# Varying a nanobody against a flavobacterial methylase

The target is a methylase involved in ubiquinone/menaquinone biosynthesis, from Flavobacteriia.

Target sequence: MNHSETFDLLGNVDIYVIDQILKGRYEHGQSILDAGCGTGRNLKWFYQNDFNIYGIDVDAQRIAVAKEIYPKASENFIVGELDNLPYEDHSFDHLLCCAVLHFAQSETHFNKMIAELFRVLKPSGTLLIRVASDIGLNDKKPFVQDGSSKEIAGFYITRSIISKISEEYPLALIEPVKTTNVQDIRVMTTLVFQKTL

Starting nanobody, numbered sequentially along the chain: QVQLQESGGGLVQPGGSLRLSCAASGFIFSLHEMSWVRQAPGEGREWVSSINNDGKYAFYAKSVKGRFTIARDNVKNTLYLLMDSLKSDDTAVYYCAKGDPYDPPLLDSWGQGTQVTVSS

Backbone model:
């Protein structure tokens, strides 16, 4: 299998989603929400492996593409905000929230999004977060800008914010906090939570 | 080694047009989403447009939608930005940028930039 054929199988999936797949976090037939899904780049393997996939993003252009890529799950992709998720409590076995929470407008807005992710997650379900942080940047501000904003810098998490999540919610970190530093320009921090009862 | 070299900037009157080019090397261009990012004087970097690896899907910031067109040539390993109906607010250095396949939309490589100046 050459690299082009490998890309056709995996696509632009986040390597930490692959990491969680290989650790056996996700079982056949479970439901998974990609919160801030964009075009659904993290959902390809789940779609191919008989998961009930769902996606929500504020970007209507990217949602339209996700519906085209995943036609069998097209009705499960919606335009919406993460601080008011249109799902009932305990709807999903697992959540992905990759490269989205750093668009929070404030710590208060971030907390509302975390509260909604917690609410819709089933007990014992896992939440994978990948988000911009200041961890390891030695007082430099991370570059946090996406395609929908003129903002120079967005929200980013800190060690204090991570601690507050574990204090406020019955969400346990089931892996060490891991951080990828890109040339001291940007740090992406990976958090794997499990909802305790 | 990843190399991205922008060209095609210059001085233009309001309402005018420019075409920017970005020559790419040191990676498999056709496997990567590519982006244009701009930086006005005294401002941070602002995302302008992105195009997926095969060029089928393009995305634009609200400020440029309908005026700018992103395109790519995977044979020539070249990214383009066609800018129409230019405004003074479009004055910036424009950077070609490569996405990180492990953390999109993270831009892990970009060029030195090309200056676009829209004189009022």
């Amino acid at each position: 299998m050459n690299h082009s054929e490998t890309f056709d199988l995996l696509g632009n999936v986040d390597i930490y989603v692959i990491d969680q797949i290989l650790k056996g976090r996700y079982e056949h037939g479970q439901s998974i929400l990609d919160a801030g899904c964009g075009t659904g780049r993290n959902l390809k393997w789940f779609y191919q492996n008989d998961f009930n996939i769902y996606g929500i993003d504020v970007d209507a252009q990217r949602i339209a593409v996700a519906k085209e890529i995943y036609p069998k799950a097209s009705e499960n992709f919606i335009v919406g905000e993460l601080d008011n998720l249109p799902y009932e409590d305990h709807s999903f076995d697992h959540l992905l929230c990759c490269a989205v929470l750093h668009f929070a407008q404030s710590e208060t807005h971030f907390n509302k999004m975390i509260a909604e992710l917690f609410r819709v997650l089933k007990p014992s379900g896992t939440l994978l977060i990948r988000v911009a942080s200041d961890i390891g940047l030695n007082d430099k501000k991370p570059f946090v800008q996406d395609g929908s904003s003129k903002e120079i810098a967005g929200f980013y998490i800190t060690r204090s914010i991570i601690s507050k999540i574990s204090e406020e919610y019955p969400l346990a970190l089931i892996e060490p906090v891991k951080t990828t530093n890109v040339q001291d320009i940007r740090v992406m921090t990976t958090l794997v939570f499990q909802k305790t009862l | 080694q990843v190399q991205l070299q922008e060209s095609g900037g210059g001085l233009v009157q309001p309402g005018g047009s420019l075409r920017l080019s970005c020559a790419a090397s040191g990676f498999i261009f056709s496997l990567h989403e590519m982006s244009w990012v701009r930086q006005a004087p005294g401002e941070g970097r602002e995302w302008v447009s992105s195009i997926n690896n095969d060029g089928k899907y393009a995305f634009y910031a609200k400020s440029v939608k309908g005026r700018f067109t992103i395109a790519r040539d995977n044979v020539k390993n070249t990214l383009y930005l066609l800018m129409d109906s230019l405004k003074s607010d479009d004055t910036a250095v424009y950077y070609c940028a490569k996405g990180d396949p492990y953390d999109p939309p993270l831009l892990d490589s970009w060029g030195q930039g090309t200056q676009v100046t829209v004189s009022s």

Every structure and binding outcome here comes from computation rather than experimental measurement.

## 1. Histidine in place of Leu31

Histidine in place of Leu31, in CDR1, yields a binder predicted to grip the target more firmly than the starting design does.

Leucine rests against target Phe7. Histidine keeps that contact and also reaches target His3, perhaps because a flat, polar ring suits these two aromatic neighbours. The binder also shifts: its Asp100 and Asp103 form salt bridges with target Arg62 and Arg41, respectively, while contacts with target Ile15 and Met188 lapse. This variant becomes the baseline.

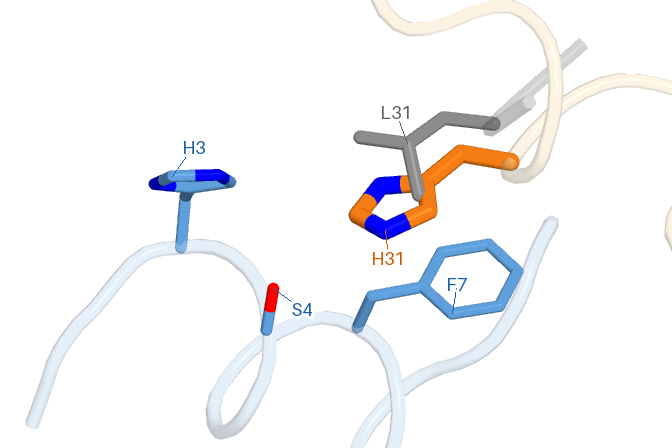
Histidine (orange) in place of Leu31 (gray), with target His3, Ser4 and Phe7 in blue. Throughout, dashed lines are the polar contacts of just the one model drawn; the text follows the consensus of the predictions, so the two can differ.

## 2. Leucine in place of Pro101

With leucine in place of Pro101, in CDR3, the modelled interface becomes stronger than the baseline's.

Proline only grazes target Phe103 and Gln145, whereas leucine settles against target Phe7 and Asn12. Its longer hydrophobic side chain and freer backbone may both help. As the binder repositions, its Glu33 takes over from Asp100 in pairing with target Arg62, its Tyr57 meets target Ile69, and its Tyr102 returns to target Ile15. The mutation is carried forward.

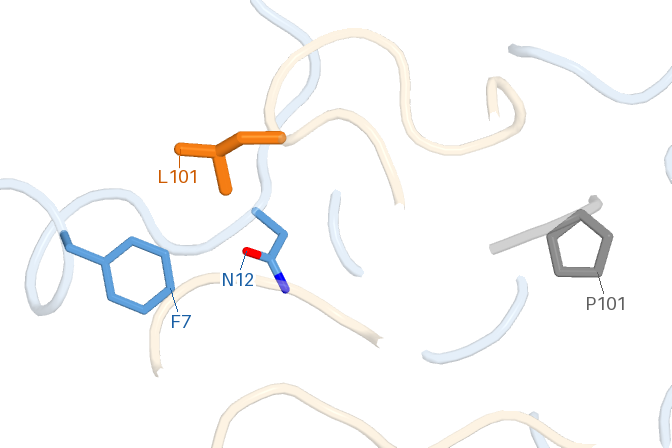
Leucine in place of Pro101, with the old binder laid onto the new pose and target Phe7 and Asn12 shown.

## 3. Phenylalanine in place of Ser50

Judged against the baseline, phenylalanine in place of Ser50, in CDR2, confers greatly diminished predicted binding.

Both residues make only marginal contact with target Arg62, but the salt bridge between that arginine and binder Glu33 disappears. The bulky ring probably disturbs the charged pair while adding no useful packing of its own. Ser50 stays.

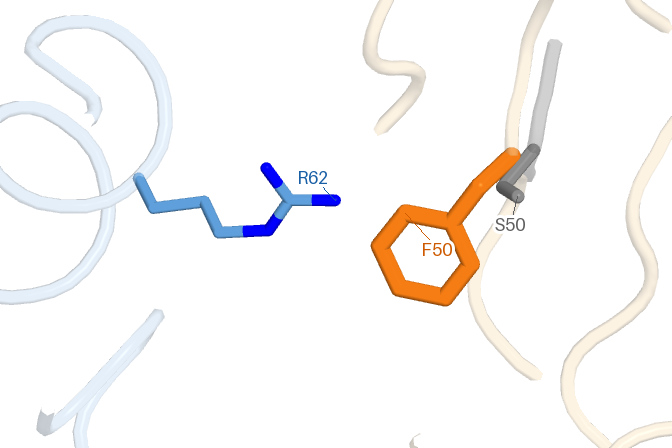
Phenylalanine in place of Ser50, with target Arg62.

## 4. Tyrosine in place of Leu106

Introduce tyrosine in place of Leu106, in CDR3, and you get a predicted improvement in binding over the baseline.

Leucine lies against target Arg186; tyrosine spans both that residue and target Gln145. Next door, binder Leu107 gains a backbone hydrogen bond to the same glutamine. A broad ring with a polar tip plausibly fits these long, polar side chains better than leucine does. Tyr106 joins the baseline.

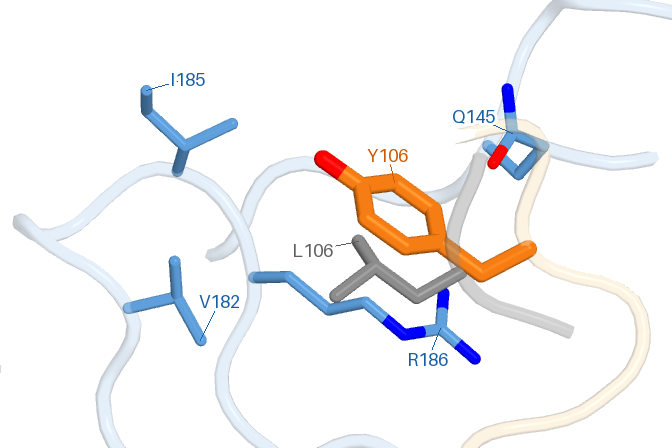
Tyrosine in place of Leu106, with target Gln145, Val182, Ile185 and Arg186.

## 5. Tryptophan in place of Phe59

The binder is altered by tryptophan in place of Phe59, in CDR2. Its predicted grip is thereby made far looser than the baseline's.

Phenylalanine nestles among target Thr39, Gln61, Arg62 and Val65. Tryptophan loses the valine contact, binder Tyr57 leaves target Ile69, and binder Tyr60 loses its backbone hydrogen bond to target Gln61. The larger ring system seems to fit only by unsettling its neighbours. Phe59 is retained.

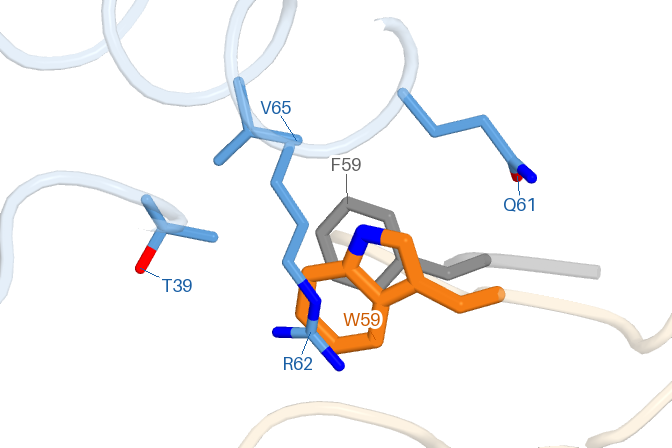
Tryptophan in place of Phe59, with target Thr39, Gln61, Arg62 and Val65.

## 6. Isoleucine in place of Leu107

Isoleucine in place of Leu107, in CDR3, yields a binder expected to hold the target less firmly than the baseline does.

Leucine's backbone hydrogen bond to target Gln145 goes, and isoleucine finds no lasting contact. The binder shifts, gaining packing against target Arg62 and Phe103 but losing it at target Ile15. Salt bridges from binder Glu33 to target Arg62 and from binder Asp103 to target Arg186 also break. Isoleucine branches at the beta carbon, next to the backbone, which may reshape the loop. Leu107 stays.

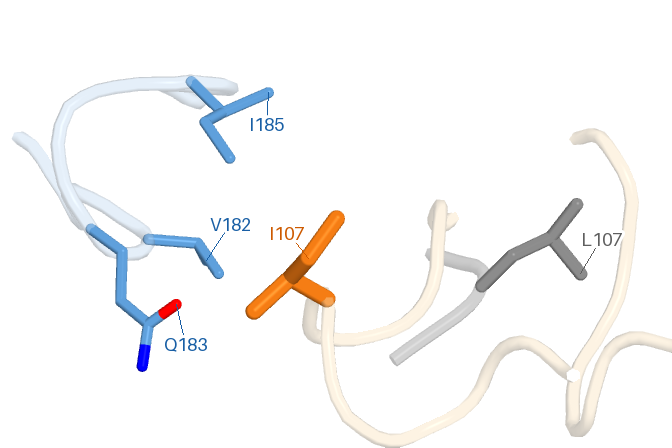
Isoleucine in place of Leu107, with the old binder laid onto the new pose and target Val182, Gln183 and Ile185 shown.

## 7. Lysine in place of Ser50

With lysine in place of Ser50, in CDR2, the computed interface becomes weaker than the baseline's.

Where serine merely brushes target Arg62, lysine puts a second positive charge beside it. Binder Glu33 loses its salt bridge to that arginine, and binder Tyr106 and Leu107 let go of target Gln145. Repulsion probably contributes, but since neutral phenylalanine breaks the same bridge, size may matter too. The baseline keeps serine.

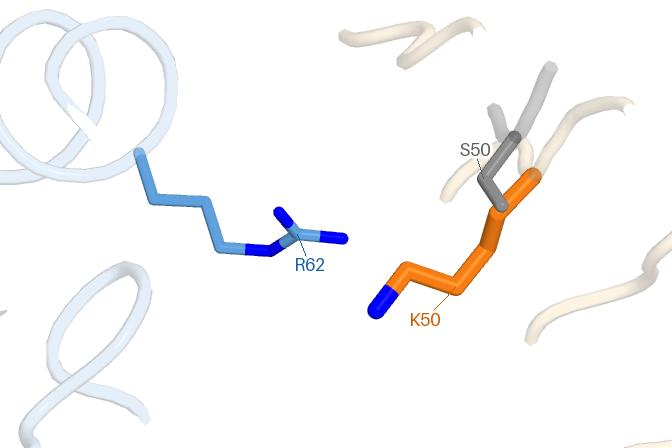
Lysine in place of Ser50, with target Arg62.

## 8. Isoleucine in place of Ala58

Compared with the baseline, isoleucine in place of Ala58, in CDR2, confers diminished predicted binding.

Alanine and isoleucine both just skim target Gln61, and nothing changes elsewhere in the interface. The contacts do not explain the decline. The mutation is set aside.

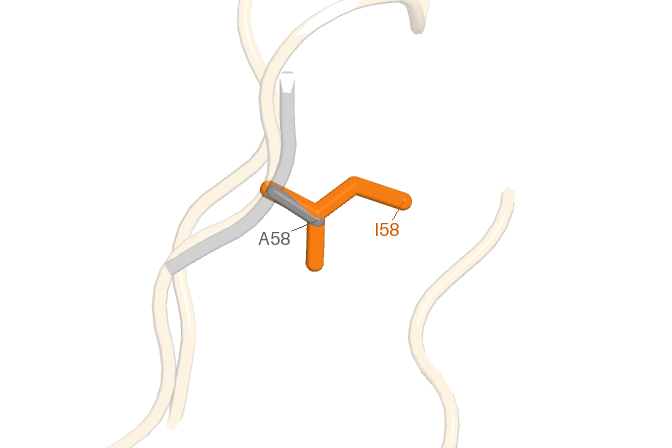
Isoleucine in place of Ala58, with no target residue close enough to be drawn.

## 9. Leucine in place of Ala58

Put leucine in place of Ala58 and you get essentially no shift from the baseline in predicted binding.

Leucine also remains at the fringe of target Gln61, while binder Phe59 slips away from target Thr39 at no evident cost. Since leucine and isoleucine are the same size, bulk alone cannot account for the previous result; isoleucine's beta branching may be the difference. Ala58 remains.

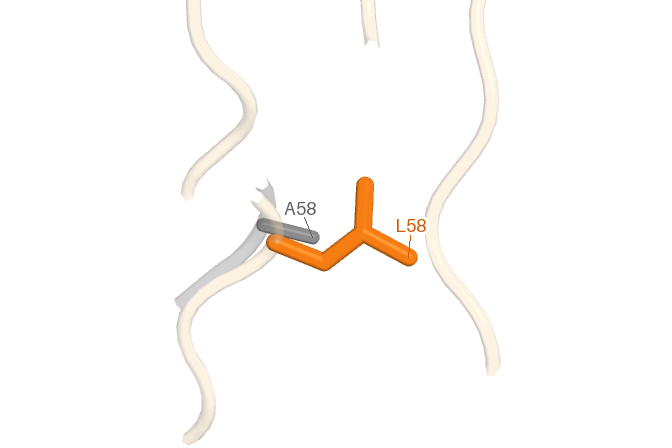
Leucine in place of Ala58, with no target residue near enough to be shown.

## 10. Valine in place of Leu107

The binder receives valine in place of Leu107, in CDR3. Its modelled grip loosens sharply relative to the baseline.

Like isoleucine, valine loses the backbone hydrogen bond to target Gln145 and moves the binder. Binder Asp100 now pairs with target Arg62, and binder Tyr102 trades target Ile15 for Asp57 and Asp59. The salt bridges made by binder Glu33 and Asp103 again break. Similar damage from two beta-branched residues suggests that this shape is unwelcome here. Leucine is kept.

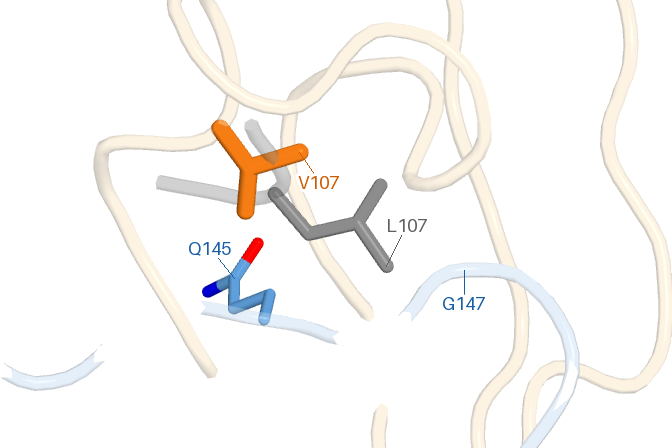
Valine in place of Leu107, with target Gln145 and Gly147.

## 11. Aspartate in place of Pro105

Aspartate in place of Pro105, in CDR3, yields a binder predicted to grip about as firmly as the baseline.

Proline lightly touches target Ala99. Aspartate also approaches target His102, Phe103, Gln145 and Arg186, but forms no salt bridge. Binder Tyr102 gains a backbone hydrogen bond to target Arg41, while packing against target Gln145 passes from binder Tyr106 to Leu107. These rearrangements appear to offer no net advantage, and Pro105 stays.

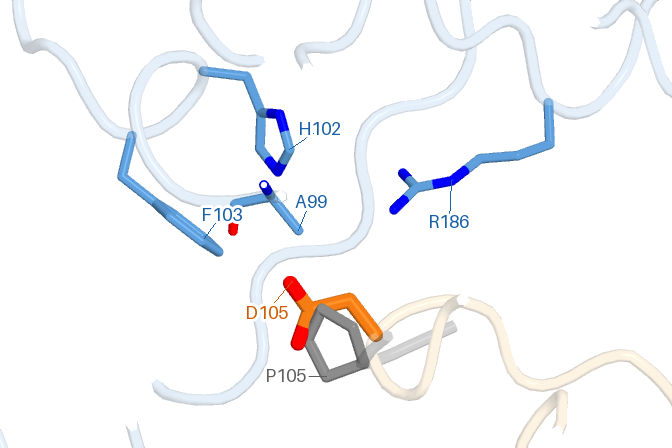
Aspartate in place of Pro105, with target Ala99, His102, Phe103 and Arg186.

## 12. Alanine in place of Gly99

With alanine in place of Gly99, in CDR3, the predicted interface is neither appreciably stronger nor weaker than the baseline's.

Neither residue makes a persistent contact with the target. Binder Leu107 loses its backbone hydrogen bond to target Gln145, which suggests that this bond alone is dispensable. The baseline keeps glycine.

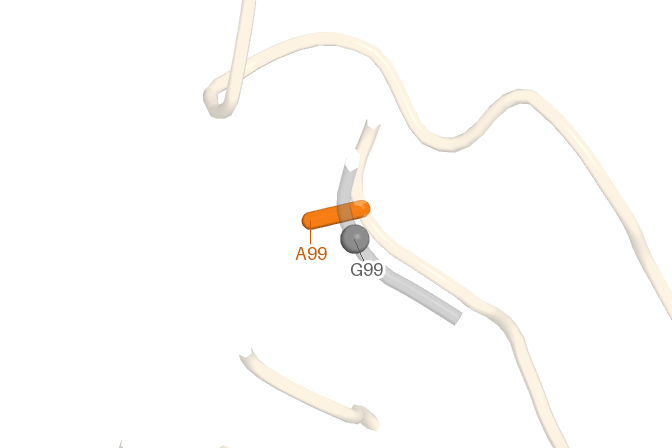
Alanine in place of Gly99, with no target residue close enough to be drawn.

## 13. Phenylalanine in place of Leu107

Judged against the baseline, phenylalanine in place of Leu107 confers little or no change in computed binding.

This CDR3 position gives up its backbone hydrogen bond to target Gln145 for a glancing contact with target Gly147. The binder holds its pose and its salt bridges, however. Phenylalanine, like leucine, has no beta branch, supporting the idea that isoleucine and valine do their harm through wider rearrangement. Leu107 remains.

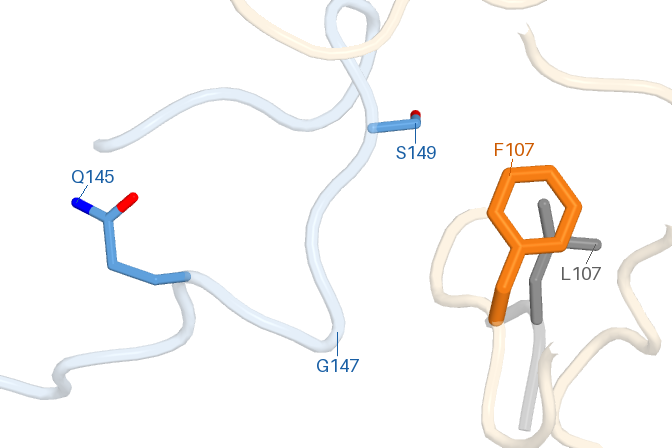
Phenylalanine in place of Leu107, with target Gln145, Gly147 and Ser149.

## 14. Leucine in place of Asn52

Introduce leucine in place of Asn52, in CDR2, and the result is better predicted binding than the baseline's.

Asparagine has no stable partner on the target, whereas leucine edges up to target Thr39, Arg62 and Val65, the patch that binder Phe59 occupies. Backbone hydrogen bonds also appear from binder His31 to target Asn12 and from binder Tyr102 to target Arg41. Leucine's own contacts are light, so part of the benefit may be indirect. The mutation is carried forward.

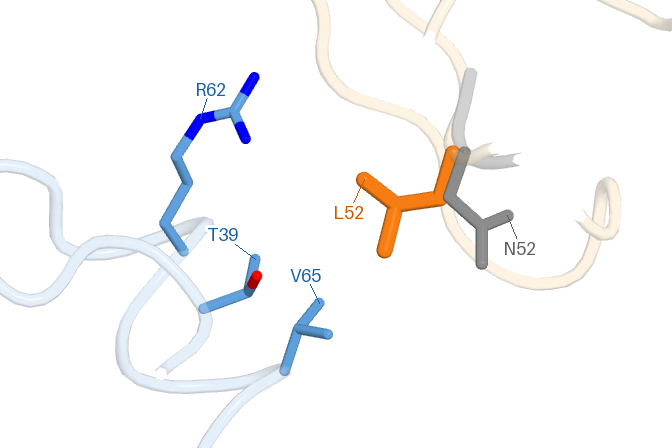
Leucine in place of Asn52, with target Thr39, Arg62 and Val65.

## 15. Serine in place of Ile28

The binder is altered by serine in place of Ile28, in CDR1. Its expected grip is thereby loosened relative to the baseline.

Isoleucine sits against target His3, which the small, polar serine scarcely reaches. Binder His31 also loses its hydrogen bond to target Asn12, and binder Tyr106 parts from target Gln145. Nonpolar bulk here probably helps seat CDR1 on the target's N-terminal helix. Ile28 stays.

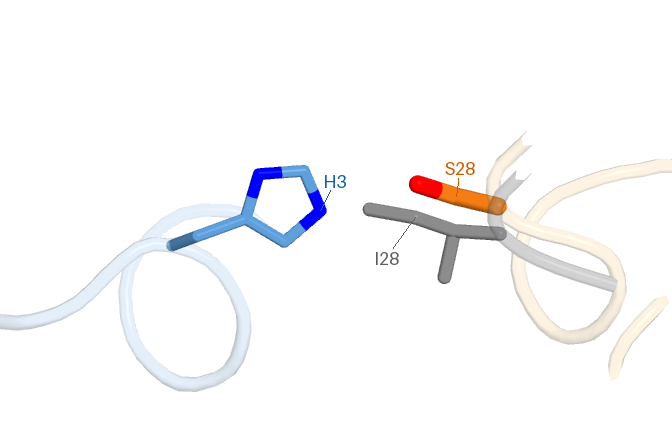
Serine in place of Ile28, with target His3.

## 16. Leucine in place of Pro104

Leucine in place of Pro104, in CDR3, yields a binder modelled to grip less firmly than the baseline.

Both residues lean on target Arg41, but backbone hydrogen bonds are lost on either side: from binder Tyr102 to that arginine, and from binder Leu107 to target Gln145. Proline's rigid ring may hold the loop in a shape that suits the target. Pro104 is retained.

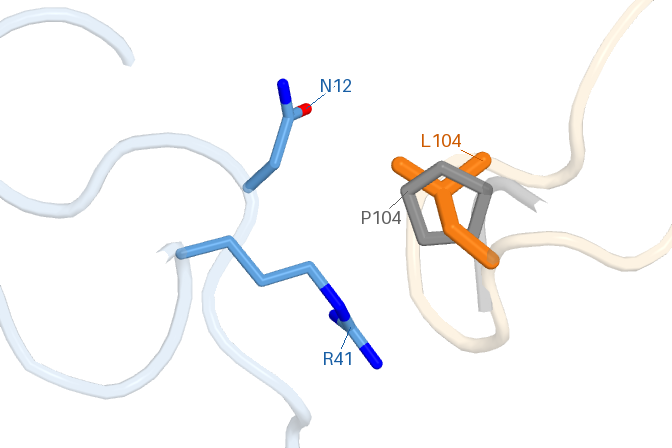
Leucine in place of Pro104, with target Asn12 and Arg41.

## 17. Alanine in place of His31

With alanine in place of His31, in CDR1, the predicted interface becomes weaker than the baseline's.

Histidine covers target Phe7 and makes a backbone hydrogen bond to target Asn12; alanine keeps only a faint touch on the asparagine. Binder Asp103 picks up target Ala99 and His102, and binder Pro105 meets target Phe103, but these gains apparently cannot replace the ring. His31 stays.

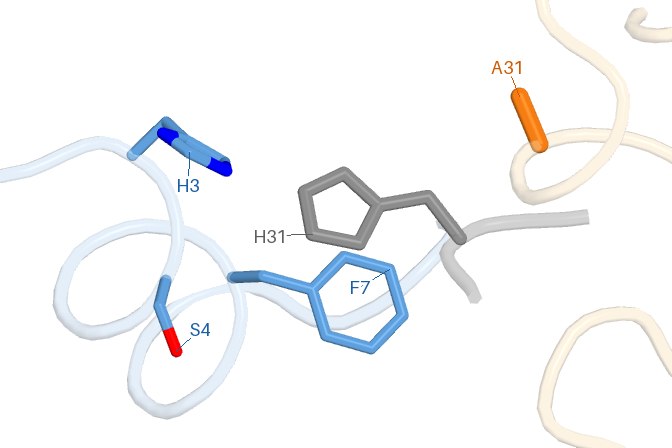
Alanine in place of His31, with target His3, Ser4 and Phe7.

## What this target wants from a binder

The best design is variant 14, which combines His31, Leu52, Leu101 and Tyr106. It is predicted to bind far better than the start, and its interface is modelled with confidence.

Final sequence: QVQLQESGGGLVQPGGSLRLSCAASGFIFSHHEMSWVRQAPGEGREWVSSILNDGKYAFYAKSVKGRFTIARDNVKNTLYLLMDSLKSDDTAVYYCAKGDLYDPPYLDSWGQGTQVTVSS

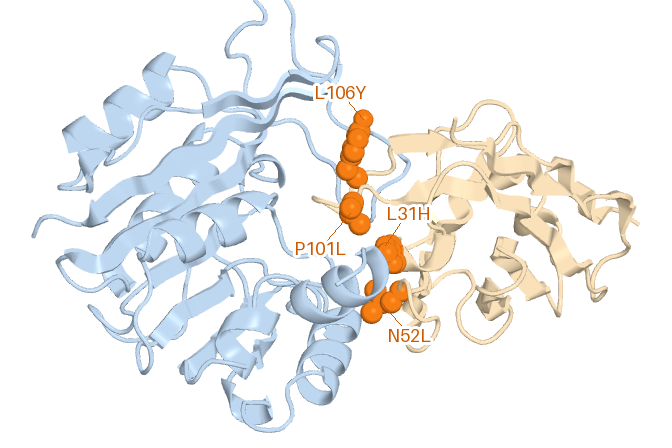
The final complex, with the target in pale blue, the binder in pale orange and side chains that differ from the start as orange spheres.

The predictions favor substantial side chains around target His3 and Phe7: hydrophobic Ile28 and Leu101 and the ring of His31 on the binder. At the target helix spanning Gln61 to Glu68, they favor phenylalanine over tryptophan at binder position 59, leucine at 52, and a small serine at 50 that leaves binder Glu33 paired with target Arg62. Binder Tyr57 also engages this helix, though no variant tests it.

In CDR3, the predictions favor a rigid Pro104 against target Arg41 and an aromatic Tyr106 across target Gln145 and Arg186. Leucine or phenylalanine at position 107 preserves the pose in which binder Tyr102 meets target Ile15 and binder Asp103 pairs with target Arg186.

They disfavor shrinking binder residues 28 or 31, adding bulk or positive charge at 50, enlarging the ring at 59, replacing the proline at 104 with leucine, and placing isoleucine at 58 or a beta-branched residue at 107. Every variant that breaks the salt bridge between binder Glu33 and target Arg62 is predicted to bind less well, so that pair appears worth protecting.